Tuning a minibinder against glutamyl-tRNA synthetase

The target is glutamyl-tRNA synthetase from Mycoplasmopsis synoviae, possibly a single domain of it. The site is a largely hydrophobic surface of strands, bordered by loops and polar side chains. All structures and outcomes here are computational predictions, and none comes from an assay.

Target sequence: MKINFKSTILQNGETKEFDFTASVDIDRYEDMDTFSFTEPTQNVANRIEISHKKINIFAGATTLFIEKDKNLASPFILNTPDGKVMEVNFYTRLLNLEIDPLNKYKFEYILYRLNDYQEDVIGNFKIELTIS

Starting binder, 90 residues: MVIFNTDFYIGMAIVAVILRYALKEGYSDEEIVEFLKENLSKFYGEPDRFEFEVLKKEKNYIKVRIYDKKTGQSFIAELDNGDFTYEVEN

The two are predicted to dock like this:
């Protein structure tokens, strides 16, 4: 089976688009459809798990949890050169989710951090998965 | 063309946080390179993947070259009065 992955990323007022097709392993985990595939140019393993309530993305080093009606935090710990530690939290917010099972999955989320109590948007991500 | 996954965008956000904090604390070029190297290696789980060079540093400005040995791609990251930008170098 094949997956076509399309993404539109809006960051810093610029739009970047990605479109590729790869072989996909499709399965189920709990109430989610799961898609495992390799991004072909950098050979990055991707696993995306999707239900009507949540999306989990495992892409290379990244794990993102996206849930309907929630702002979820993923912490990352930085080590400073003078031996201190800092916590940086990355947040997601789901903006749209459309599922046509085993045919087409569309979702949109923002990825952001908080900088002195202000939202600092890293990017807006629109993803479309098409199964063939 | 370089395909950017979510981990790339989080990686660039980490660079932005590091550069902003380093300018505020007044770290040397060597300390900034160490700060970037340790934390990007930690985030990606790949030691010695990236090389860094501070190209220019002023009170409220820094420009860094980031070389990714895995892909052979270079990026220029720039923080100018708190405004972070980056671009592919070719």
């Amino acid at each position: 089976m094949k997956i076509n992955f399309k993404s539109t990323i809006l960051q810093n007022g610029e739009t970047k688009e990605f479109d590729f097709t790869a072989s996909v392993d499709i399965d189920r985990y709990e109430d989610m459809d799961t898609f495992s595939f390799t991004e072909p140019t950098q050979n990055v393993a991707n696993r995306i798990e999707i239900s009507h309530k949540k999306i989990n993305i495992f892409a290379g080093a990244t794990t993102l949890f996206i849930e309907k009606d929630k702002n979820l935090a993923s912490p990352f710990i930085l080590n400073t050169p003078d031996g201190k530690v800092m916590e940086v939290n990355f947040y997601t917010r789901l903006l749209n989710l459309e599922i046509d099972p085993l045919n087409k999955y569309k979702f949109e989320y923002i990825l952001y951090r908080l900088n002195d109590y202000q939202e600092d948007v890293i990017g807006n991500f629109k993803i479309e998965l098409t199964i063939s | 063309m370089v395909i950017f996954n979510t981990d790339f965008y989080i990686g660039m956000a980490i660079v932005a946080v590091i550069l902003r904090y380093a300018l505020k604390e007044g770290y040397s070029d060597e300390e900034i390179v160490e700060f970037l190297k340790e934390n990007l290696s930690k985030f990606y789980g790949e030691p010695d993947r990236f090389e860094f060079e501070v190209l220019k540093k002023e009170k409220n400005y820094i420009k860094v070259r980031i070389y990714d040995k895995k892909t052979g791609q270079s990026f220029i990251a720039e923080l100018d009065n708190g405004d972070f930008t980056y671009e592919v170098e070719n």

The binder's first helix lies across target residues T62, L64, F90 and F125, and its second meets the stretch from F76 to P81. Each round mutates the parent sequence, meaning the best design so far, and is compared with it.

Round 1 changes Y to I at position 9, in the binder's first helix, where the tyrosine rests on the target's I9, Q11 and F125. Think of this as a neutral mutation for predicted binding. Isoleucine reaches the same residues, suggesting that a smaller hydrophobic group can do the job. The parent sequence keeps Y9.

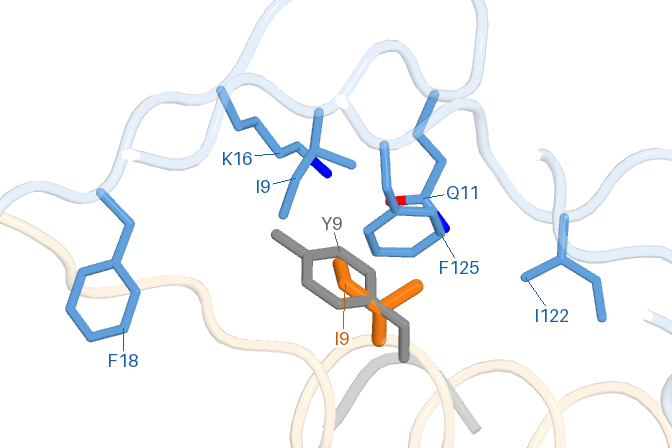
Y to I at position 9 near target I9, Q11 and F125, with the old side chain gray, the new one orange and target residues blue. Each close-up shows one of several predicted models, with close polar atoms joined by dashes; the text goes by what most predictions agree on, which may be fewer bonds.

Round 2 changes R to S at position 20 of the first helix, where the arginine sits near another positive charge, the target's R113. The mutation has no appreciable effect on predicted binding. Serine removes the like-charge pairing but makes no lasting contact, so the repulsion probably costs little. R20 stays.

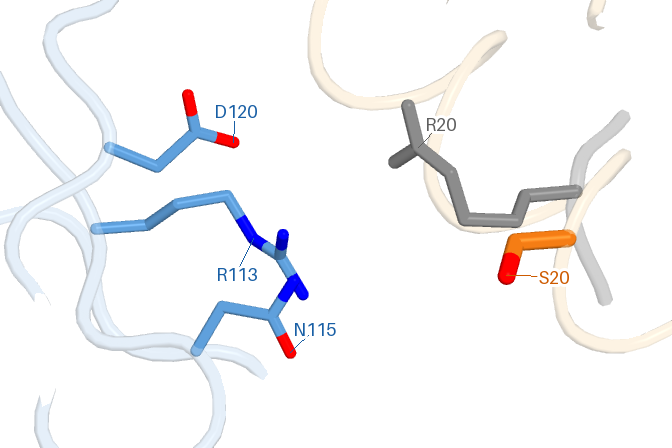
R to S at position 20, with target R113, N115 and D120.

Round 3 combines N to R at position 5, Y to E at position 21 and F to Y at position 43. The binder's N5, in a loop, grazes target V44 and N46; its Y21 lies against M86, and its F43 against F76. With these alterations, the modelled grip stays about as it was. R5 finds no stable partner, E21 still meets M86, and Y43 keeps F76 while touching A61 and hydrogen bonding to T62. Gains and losses could be cancelling, and none of the three is kept.

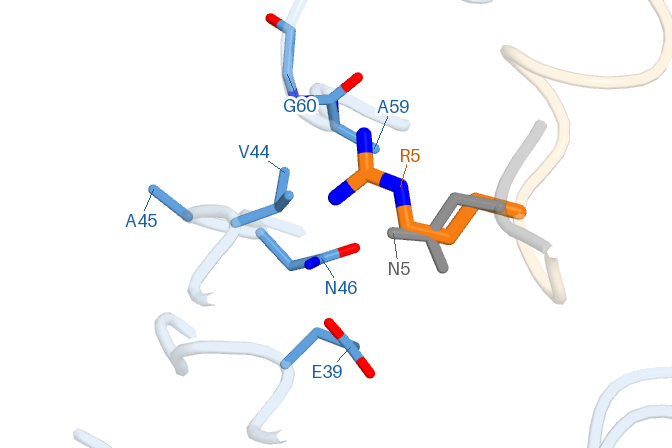
N to R at position 5, with target E39, V44 and N46.

Round 4 changes T to L at position 6 of the first helix. The threonine contacts target T62 and L64 and hydrogen bonds to Y109. For predicted binding, the mutation is beneficial. Leucine gives up the hydrogen bond but extends to A59 and F125 while retaining T62 and L64. Filling this mostly nonpolar pocket seems to be worth more than the polar bond. L6 enters the parent sequence.

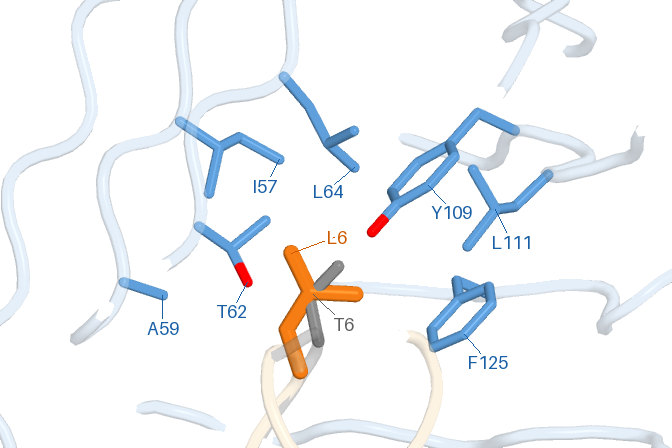
T to L at position 6, with target A59, T62, L64, Y109 and F125.

Round 5 changes R to Y at position 20, the arginine beside target R113. Against the parent sequence, the result is predicted to be equivalent. Tyrosine only brushes the target's N115 and D116. As with serine, removing the charge brings no clear gain, which suggests a peripheral position. R20 remains.

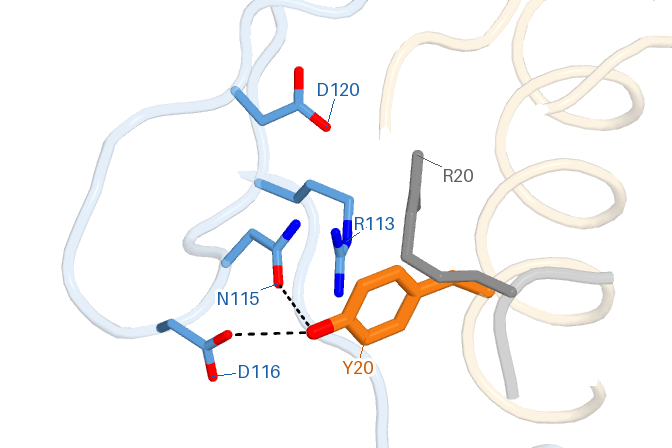
R to Y at position 20, with target R113, N115 and D116.

Round 6 changes F to L at position 43 of the second helix, where the ring contacts target A61 and F76. This binder is a stronger predicted hit than the parent sequence. Leucine touches only F76, and the neighbors rearrange: binder I10 moves from target T62 to F76, and binder I14 from F76 to L78. A smaller side chain may let the helices settle better, though the contacts alone do not establish why. L43 is carried forward.

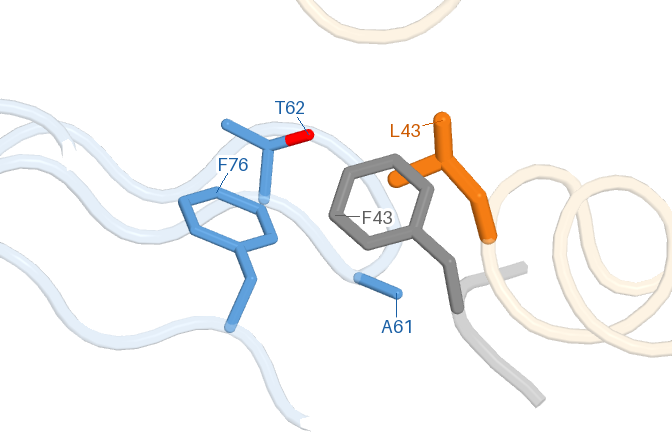
F to L at position 43, with target A61, T62 and F76.

Round 7 combines F to Y at position 4, Y to I at position 9 and K to Q at position 42. The binder's loop residue F4 leans on target K16, its Y9 covers I9, Q11 and F125, and its K42 hydrogen bonds to the backbone of I77. Think of the set as neutral for computed binding. Y4 stays on K16, and the new isoleucine loses Q11. Q42 bonds to target N79 as binder E38 stops doing so, apparently trading one polar link for another. The parent sequence is unchanged.

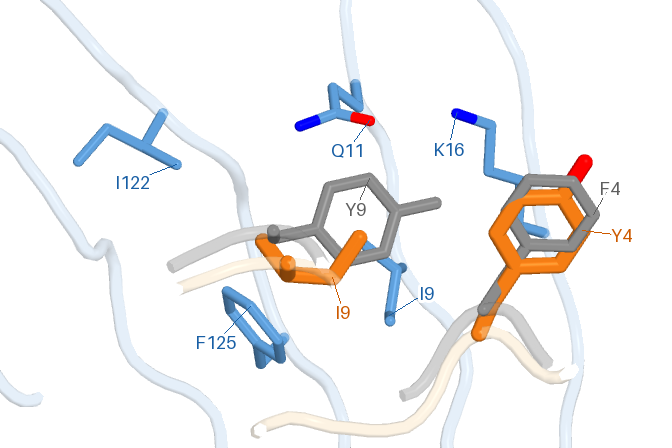
Y to I at position 9 and F to Y at position 4, with target I9, Q11, K16 and F125.

Round 8 changes E to K at position 38 of the second helix, where the glutamate lies against target N79 and hydrogen bonds to it. The charge reversal leaves predicted binding about the same. Lysine merely skims N79 and T80, so the lost bond is probably worth little, as is common where water competes for polar groups. E38 stays.

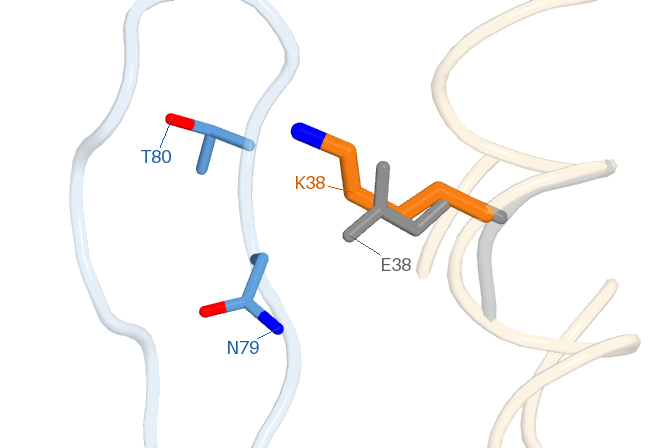
E to K at position 38, with target N79 and T80.

Round 9 tries Y to I at position 9 alone, now with L6 and L43 present. The tyrosine still contacts target I9, Q11 and F125. The binder's predicted grip is essentially unchanged. Isoleucine holds only F125, while binder Y86 gains a hydrogen bond to target K16. Every variant here retains F125, which may be the contact that matters. Y9 is retained.

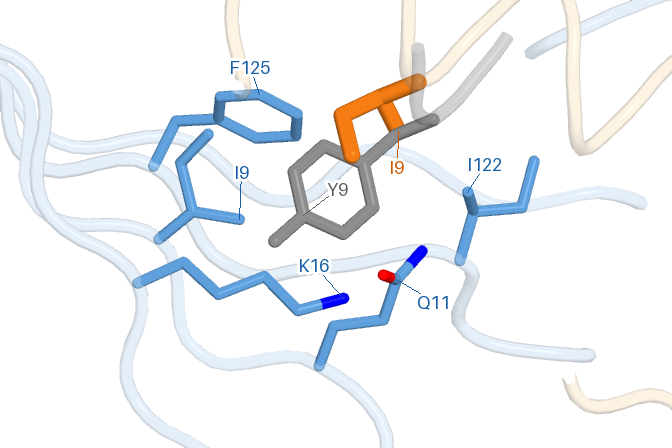
Y to I at position 9, with target I9, Q11, K16 and F125.

Round 10 changes L to Y at position 6, where the leucine nestles against target T62, L64 and F125. For predicted binding, this is very harmful. Tyrosine keeps F125 but points toward I57 and A59, leaving T62 and L64. The pocket that favors leucine over threonine appears to have limits: a rigid ring is probably too bulky, and its hydroxyl may be costly to bury. L6 stays.

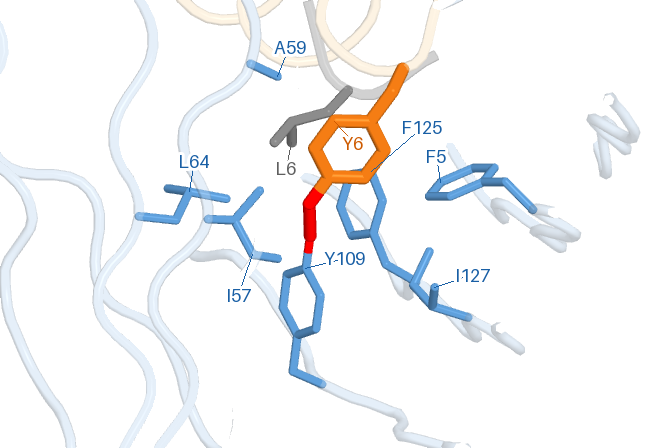
L to Y at position 6, with target I57, A59, L64 and F125.

Round 11 changes D to E at position 7 of the first helix, where the aspartate has only glancing contact with target A59 and T62. Compared with the parent sequence, computed binding is equivalent. The longer glutamate reaches A59, but its charge gains no partner, which may explain why the extra reach adds little. D7 is kept.

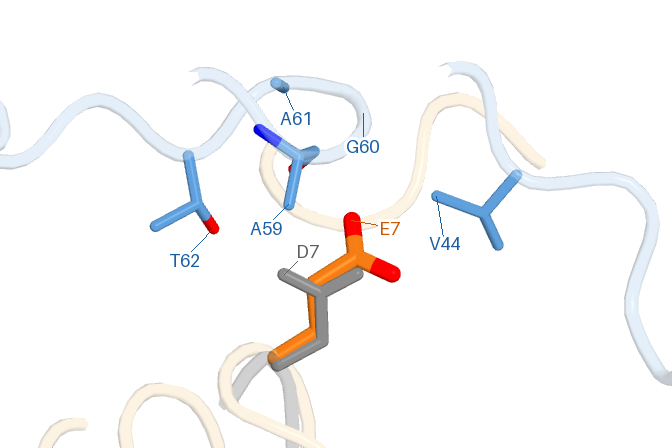
D to E at position 7, with target V44, A59 and T62.

Round 12 changes N to S at position 5, a loop residue that now rests on target F18. The resulting binder is a weaker predicted hit than the parent sequence. Serine makes no persistent contact, so losing F18 may be the cost. Arginine also lacked contact in round 3, without a net penalty, but it came with other mutations and in a parent sequence whose N5 hardly engaged the target. N5 stays.

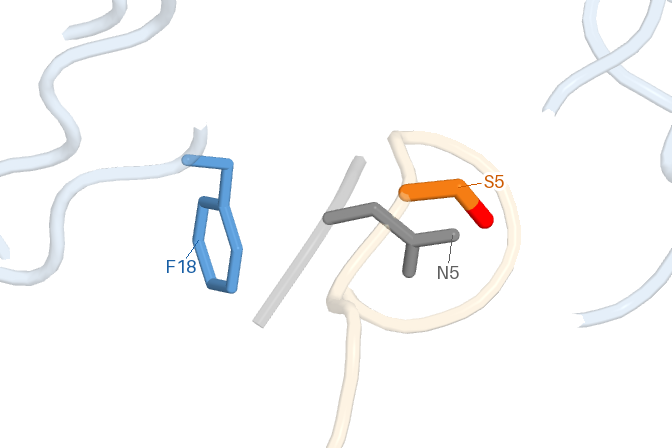
N to S at position 5, with target F18.

Round 13 combines F to Y at position 4, D to Q at position 7 and E to K at position 34. The binder's F4 contacts target K16, its D7 grazes A59 and T62, and its E34, in the second helix, just reaches P81. Think of this set as an upgrade to predicted binding. Y4 keeps K16, Q7 settles against V44, and K34 lies on P81 and hydrogen bonds to its backbone. Binder N5 also gains a hydrogen bond to target E39.

Lysine can donate to a backbone carbonyl as glutamate cannot, and shedding two negative charges may suit a site that includes the target's E39 and D82. No mutation here is tested alone, however, so the credit belongs to the set. All three join the parent sequence.

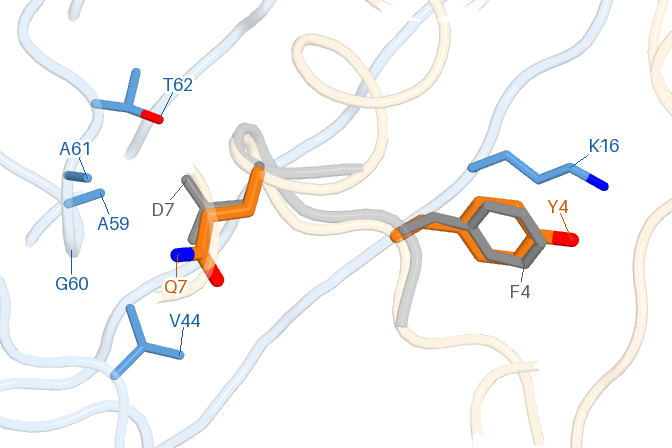
F to Y at position 4 and D to Q at position 7, with target K16, V44, A59 and T62.

Round 14 changes Y to E at position 21 of the first helix, where the ring lies against target M86. The mutation has no clear effect on modelled binding. Glutamate also touches M86, as it does in round 3, so this contact seems not to need an aromatic ring. Y21 remains.

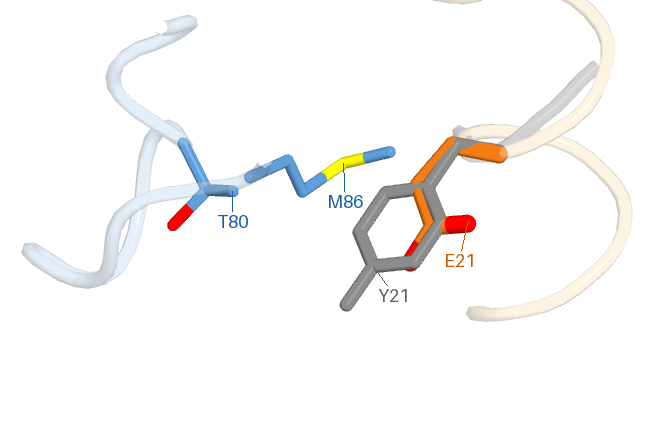
Y to E at position 21, with target T80 and M86.

Round 15 changes I to L at position 14 of the first helix, where the isoleucine contacts target F76 and F90. The predicted grip holds steady. Leucine keeps F90 and exchanges F76 for L78 and V88, so this broad hydrophobic patch appears to accept either shape. I14 stays.

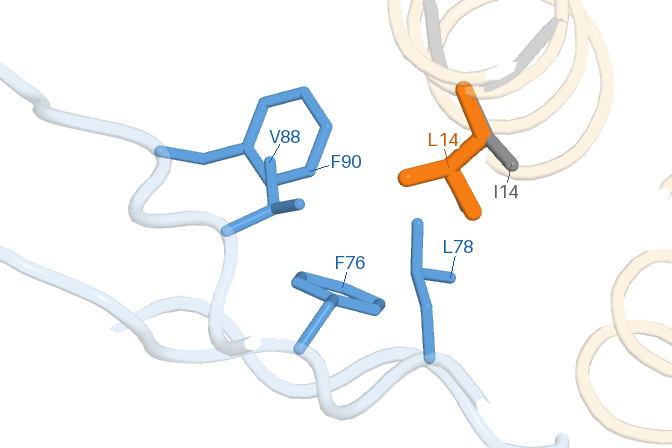
I to L at position 14, with target F76, L78, V88 and F90.

Round 16 changes E to V at position 38, the glutamate hydrogen bonded to target N79. For predicted binding, this is inconsequential. Valine cannot form that bond and scarcely reaches N79. Together with the lysine result, this suggests the bond is dispensable. E38 is retained.

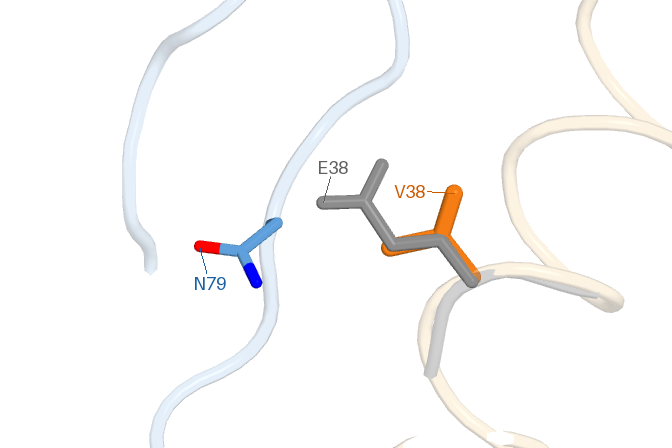
E to V at position 38, with target N79.

The best design is the one from round 13, carrying Y4, L6, Q7, K34 and L43. It is predicted to bind far better than the starting binder, and its interface is modelled with confidence.

Final sequence: MVIYNLQFYIGMAIVAVILRYALKEGYSDEEIVKFLKENLSKLYGEPDRFEFEVLKKEKNYIKVRIYDKKTGQSFIAELDNGDFTYEVEN

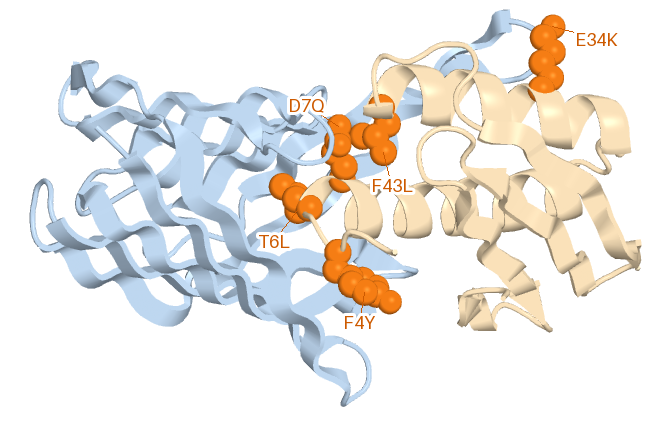
The final complex, with the target pale blue, the binder pale orange and side chains that differ from the start shown as orange spheres.

Against this target, the predictions favor well-fitted aliphatic side chains at the center of the interface. Binder position 6 does best with leucine against target T62, L64 and F125, and position 43 prefers leucine to phenylalanine beside F76. Binder I10, A13, I14 and V17 continue the hydrophobic face over the target's F90, I122 and V88, while binder F35 covers L78 to P81. Of these, only position 14 is varied, and it accepts leucine too. Position 9 can reach F125 with tyrosine or isoleucine.

Around the rim, the predictions favor asparagine at binder position 5, by target F18 and E39, and Y4, Q7 and K34 as a group. Positions 20, 21 and 38 tolerate quite different side chains, and the replacements tried there offer no predicted gain. The mutations to avoid are serine at position 5 and, above all, a bulky tyrosine at position 6.